# Shaping a nanobody against a viral thymidine kinase

The target is a thymidine kinase from a viral metagenome, possibly a single domain of the enzyme. The site is a surface of β-strands and neighbouring loops, and the binder is a 119-residue nanobody.

Target sequence: MLSLTLGCMFSGKTTALIQNKVEGVHMILDYDTSDATSYSISLLHSHDGDMVHCIKTKALMSIDISTADIISINEAQFFPDLVSFVQDALKQRKRVYVYGLDGDFQQKPFGDILSLIPFADSYTKLYARCVCGARAPFSKRTSTNTLQYAPHDTYRPSCRDCLTHV

Starting nanobody: QVQLQESGGGLVQSGGSLRLSCAASRNISGFIALGWYRQAPGNQRELVASIGRRGNTFYVDSVKGRFTISRDIAENTVYLQMNSLNPEDTAVYYCKGLLAERYYFEEYWGKGTQVTVSS

All structures and outcomes here come from computed models, not from measurements. Residues are numbered sequentially along each chain, rather than by an antibody scheme. Each trial alters the working design, the best nanobody so far. At the outset, it has no reliably predicted position on the target.

## The CDR3 loop and its partners in CDR2

Trial 1 combines p.Glu101Lys and p.Phe105Tyr in CDR3, and the predicted verdict is reduced binding. One change reverses a charge and the other adds a hydroxyl. Neither design docks convincingly, so contacts cannot explain the difference. Both changes are dropped.

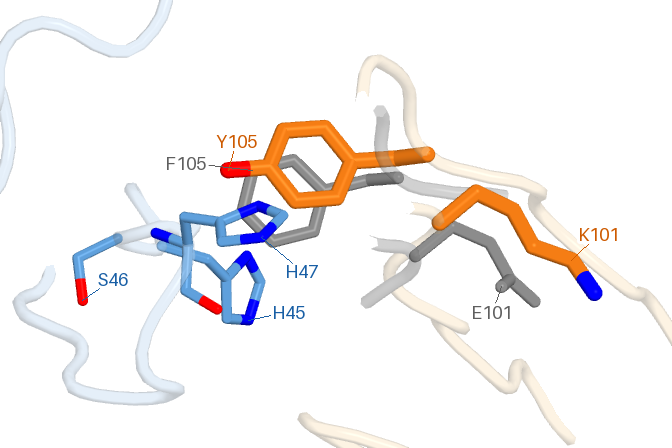
The changes p.Glu101Lys and p.Phe105Tyr, with old side chains in gray, new ones in orange and target His45, Ser46 and His47 in blue. These views use one predicted model apiece and draw its polar contacts as dashes; the text follows the consensus of the predictions, so the two can differ.

In trial 2, p.Leu98Val in CDR3 seems to hurt predicted binding. Valine is shorter and branches closer to the backbone, but there is still no dependable pose in which to judge its fit. Leu98 stays.

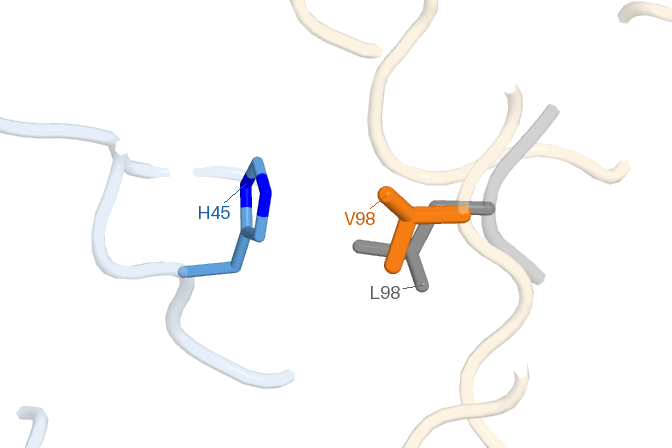
The change p.Leu98Val beside target His45.

Trial 3 pairs p.Ile51Lys in CDR2 with p.Phe105Met in CDR3, bringing a predicted gain in binding. A credible pose now appears: Met105 rests against target Ser46 and His47, while Lys51 grazes target Met51. Flexible methionine may settle here more easily than a rigid ring, although either change could be responsible. Both enter the working design.

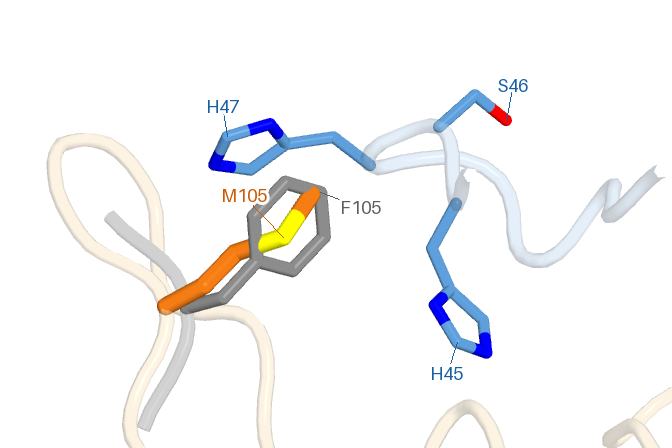
The change p.Phe105Met near target His45, Ser46 and His47.

For trial 4, p.Tyr59Leu in CDR2 with p.Met105Ala, the computed verdict is greatly reduced binding. Tyr59 only brushes target His53 in the working design, whereas Met105 lies against target Ser46 and His47. Alanine probably cannot reach as far, but the leucine may also contribute. The pose becomes uncertain, and the pair is discarded.

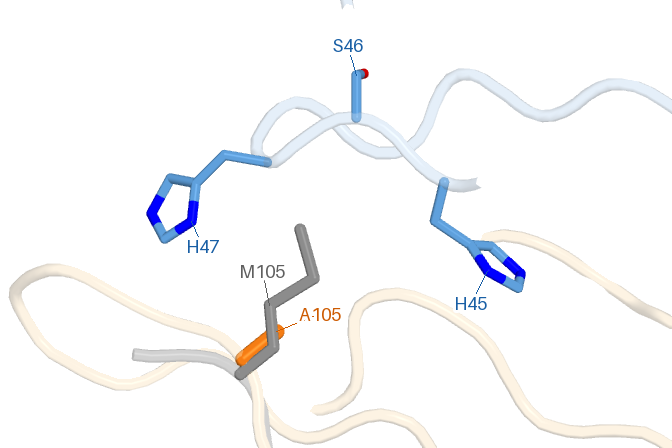
The change p.Met105Ala near target His45, Ser46 and His47.

## CDR2 and the target's strands

In trial 5, p.Ser50Thr and p.Phe58Trp in CDR2 appear to hurt modelled binding badly. Before the changes, Ser50 skims target Leu43 and Met51, and Phe58 covers the largely hydrophobic patch of target Leu43, Met51, Val52 and His53. Afterwards no reliable pose remains. Enlarging both side chains may crowd this patch, and neither change is kept.

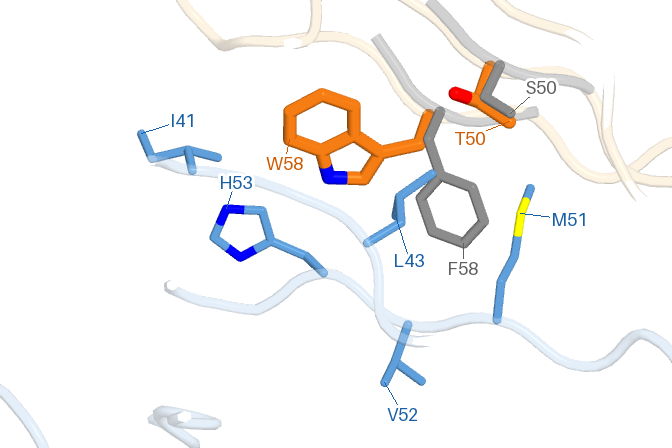
The changes p.Ser50Thr and p.Phe58Trp with target Ile41, Leu43, Met51, Val52 and His53.

Trial 6 introduces p.Asn56Met in CDR2 and p.Leu98His in CDR3, with a large predicted loss of binding. Asn56 has only a glancing contact with target Met51, while Leu98 sits against target His45. A polar ring may be a poor substitute for leucine there, but the variant's uncertain docking prevents assigning blame. Both are set aside.

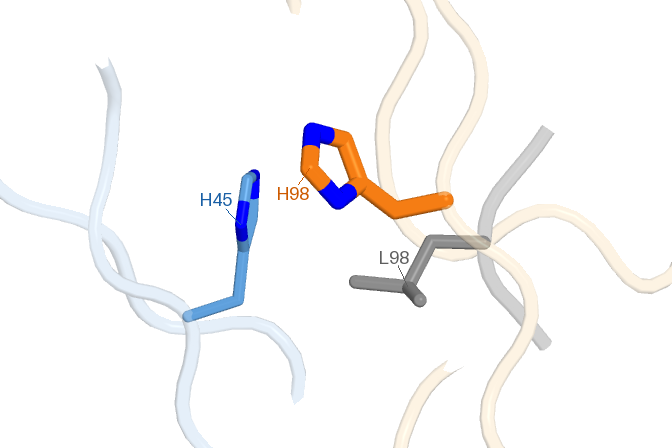
The change p.Leu98His beside target His45.

The predicted verdict on trial 7, p.Arg54Met with p.Phe58Ser in CDR2, is reduced binding. Arg54 forms a salt bridge with target Asp50 and a hydrogen bond to the backbone of target Asp48, and methionine can replace neither. Serine likewise offers little of the nonpolar surface that Phe58 lays on the strands. Either could explain why the pose dissolves, and the working design stands.

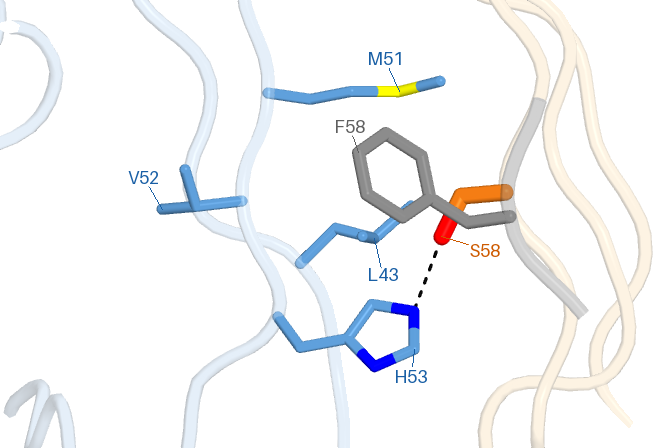
The change p.Phe58Ser facing target Leu43, Met51, Val52 and His53.

In trial 8, p.Phe58Leu alone seems to help predicted binding. Leucine touches the same target residues as phenylalanine: Leu43, Met51, Val52 and His53. Meanwhile, the backbone of binder Tyr59 gains a hydrogen bond to target His53, and framework Gln44 gains one to the backbone of target Thr37. A smaller hydrophobic side chain plausibly lets the surfaces settle closer together. Leu58 is carried forward.

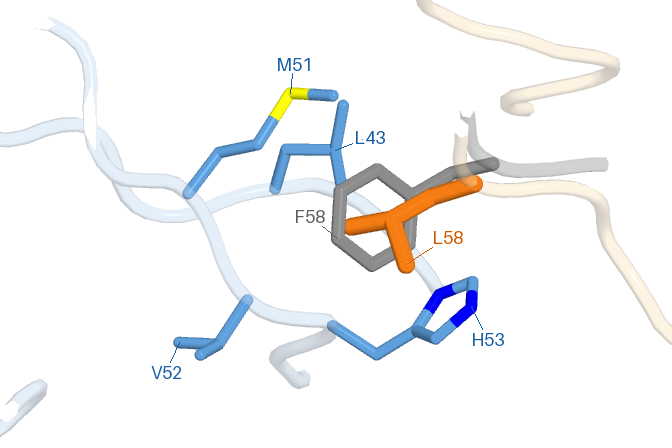
The change p.Phe58Leu against target Leu43, Met51, Val52 and His53.

## The nanobody's loops around target His47 and Met51

Trial 9 joins p.Lys51Thr in CDR2 to p.Ala100Leu in CDR3, and the modelled consequence is a steep loss of binding. Lys51 is only lightly engaged with target Met51, whereas Ala100 nestles against target His47. Leucine may be too bulky for that space, though losing the lysine could matter too. The variant has no trustworthy pose and is dropped.

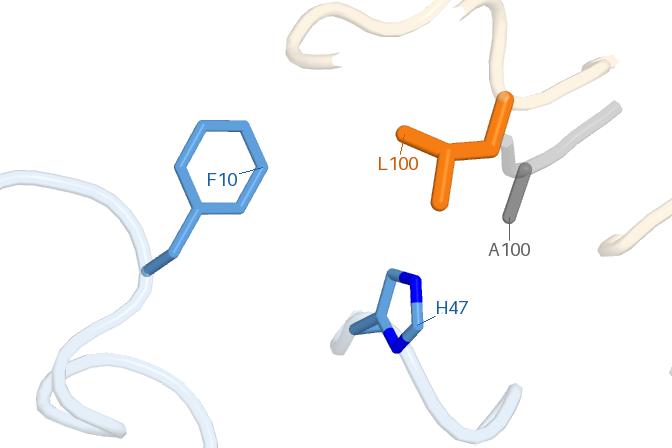
The change p.Ala100Leu near target Phe10 and His47.

For trial 10, p.Ala33Pro in CDR1 with p.Asn56Val in CDR2, the computed verdict is sharply reduced binding. The original contacts are faint, Ala33 with target His45 and Asn56 with target Gly49 and Met51, so they hardly explain why docking becomes unreliable. Proline and valine both restrict the backbone and might distort the loops. Neither is retained.

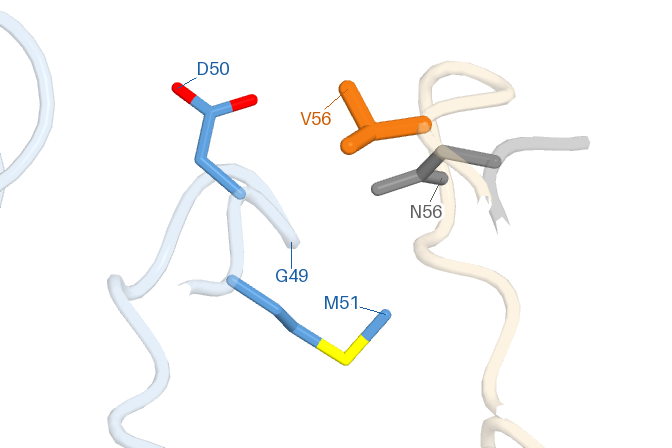
The change p.Asn56Val near target Gly49, Asp50 and Met51.

In trial 11, p.Tyr103Val in CDR3 appears to hurt predicted binding. Tyrosine lies against target Phe10, Arg156 and Pro157. Valine keeps Phe10 but trades the others for target Met9 and Tyr155, and its backbone hydrogen-bonds to target His47.

Elsewhere, binder Arg53, Asn56 and Arg102 gain contacts with target Asp48, Gly49 and Thr154, respectively. However, framework Gln44 loses its hydrogen bonds to the backbone of target Thr37 and Ser38, and framework Leu47 leaves target Ser42. The broad ring may hold the whole nanobody in a more favorable orientation. Tyr103 stays.

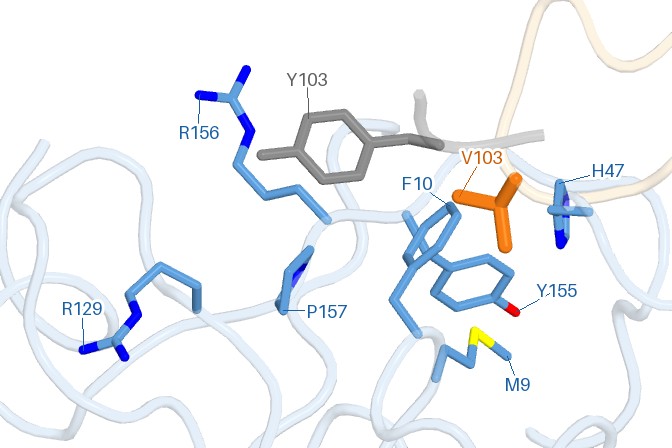
The change p.Tyr103Val among target Met9, Phe10, His47, Tyr155, Arg156 and Pro157.

## The surface around target Gly49 to His53

Trial 12 makes p.Gly52Asn and p.Tyr59Phe in CDR2, for a predicted gain in binding. Where glycine merely brushes target Met51, asparagine packs against it and hydrogen-bonds to the backbone of target Gly49. Phe59 preserves the backbone hydrogen bond to target His53, which needs no tyrosine hydroxyl. Framework Leu47 also gains a backbone-to-backbone hydrogen bond with target Ile41. The asparagine offers a plausible explanation, but it is not tested alone. Both changes join the working design.

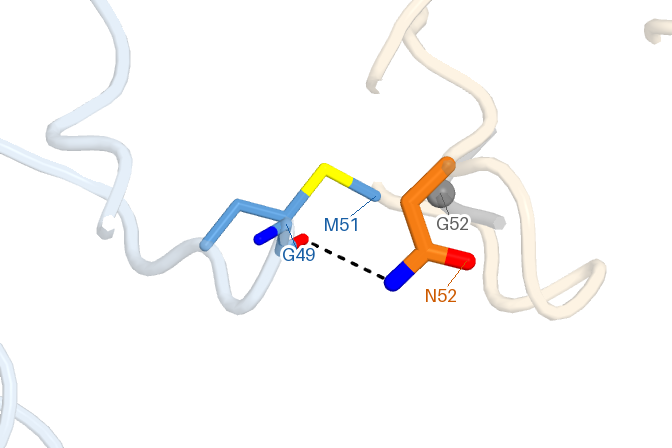
The change p.Gly52Asn beside target Gly49 and Met51.

The predicted verdict on trial 13, p.Ser50Asn in CDR2 with p.Tyr103Val, is greatly reduced binding. Ser50 now sits against target Met51, where asparagine may be too large, and valine again removes the ring that meets target Phe10, Arg156 and Pro157. No convincing pose survives. Since valine alone retains a pose in trial 11, the asparagine may add to the damage, although the background differs. Both are discarded.

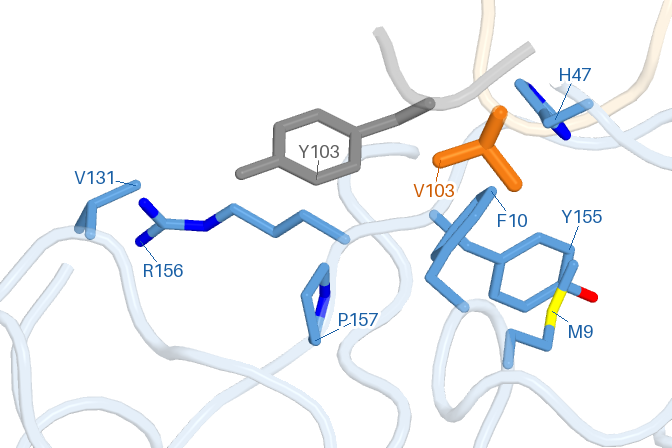
The change p.Tyr103Val, with the variant laid onto the earlier design's pose, near target Phe10, His47, Arg156 and Pro157.

In trial 14, p.Asn56Lys and p.Thr57Ile in CDR2 seem to help modelled binding. Asn56 only grazes target Met51, but Lys56 packs against it and hydrogen-bonds to its backbone. Ile57 remains as marginal to that residue as threonine, and binder Ser50 loses its packing there. Lysine's long hydrocarbon stem and polar tip may suit this spot, though the isoleucine could share the credit. Both are kept.

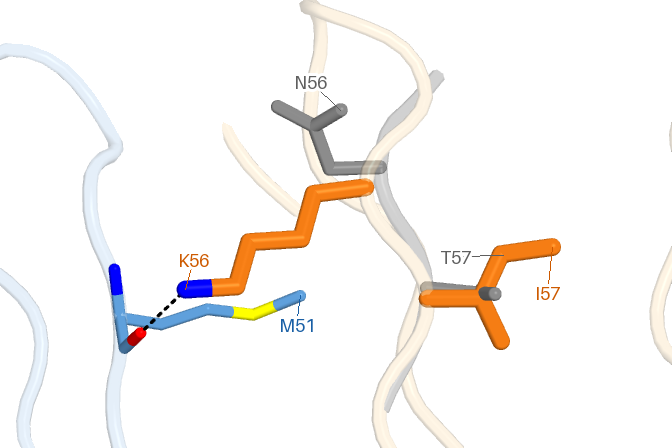
The changes p.Asn56Lys and p.Thr57Ile beside target Met51.

Trial 15 combines p.Leu58Gln in CDR2 with p.Arg102Lys in CDR3, giving a large predicted loss of binding. Gln58 still meets target Leu43, Met51 and His53, even hydrogen-bonding to the histidine, but gives up target Val52. Lys102 keeps arginine's faint contact with target His47 and loses that with target Phe10.

Framework Arg45 gains a backbone hydrogen bond with target Ile41, but binder Gln44 lets go of target Ser38, and Lys56 loses its hydrogen bond to target Met51. A polar amide may be costly on this hydrophobic patch, although its effect is not isolated. Neither change is adopted.

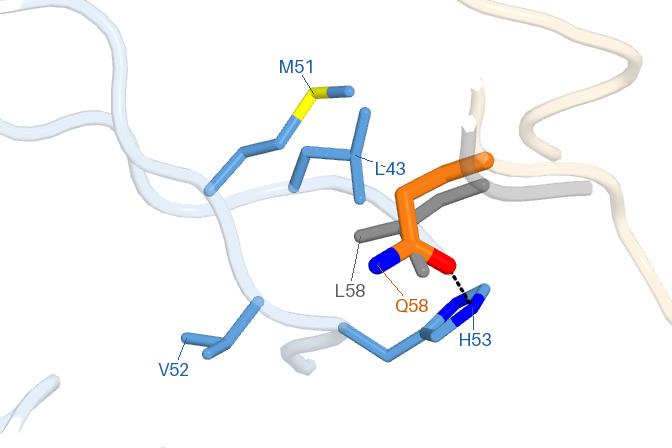
The change p.Leu58Gln against target Leu43, Met51, Val52 and His53.

## The assembled interface

The best design comes from trial 14 and carries p.Ile51Lys, p.Gly52Asn, p.Asn56Lys, p.Thr57Ile, p.Phe58Leu, p.Tyr59Phe and p.Phe105Met. It has a confidently modelled interface and is predicted to bind far better than the starting nanobody.

Final nanobody: QVQLQESGGGLVQSGGSLRLSCAASRNISGFIALGWYRQAPGNQRELVASKNRRGKILFVDSVKGRFTISRDIAENTVYLQMNSLNPEDTAVYYCKGLLAERYYMEEYWGKGTQVTVSS

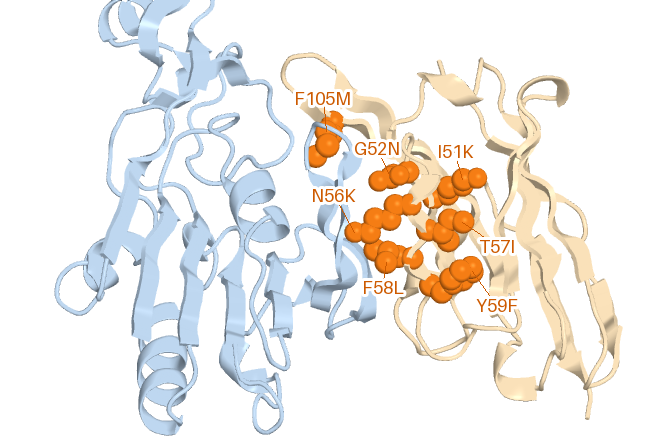
The final complex, with the target in pale blue, the binder in pale orange and side chains that differ from the start as orange spheres.

On the target's strands, the predictions favor a medium-sized hydrophobic side chain at binder position 58, with leucine covering target Leu43, Met51, Val52 and His53. Around it, they favor polar groups that reach the target's backbone, Asn52 to Gly49 and Lys56 to Met51, and a positive Arg54 facing target Asp48 and Asp50.

In CDR3, the favored design places Leu98 on target His45, small Ala100 and flexible Met105 on target His47, and aromatic Tyr103 against target Phe10, Arg156 and Pro157. The backbones of binder Leu47, Phe59 and Glu101 hydrogen-bond to target Ile41, His53 and His47, respectively. Framework Gln44 holds target Thr37 and Ser38, and Ile32 in CDR1 rests on target Gly49.

The predictions most directly discourage valine at binder positions 98 and 103. With less certainty, because the changes come in pairs, they also argue against a polar or oversized residue at 58, extra bulk at 50 or 100, proline at 33, alanine at 105 and removing the charge at 54.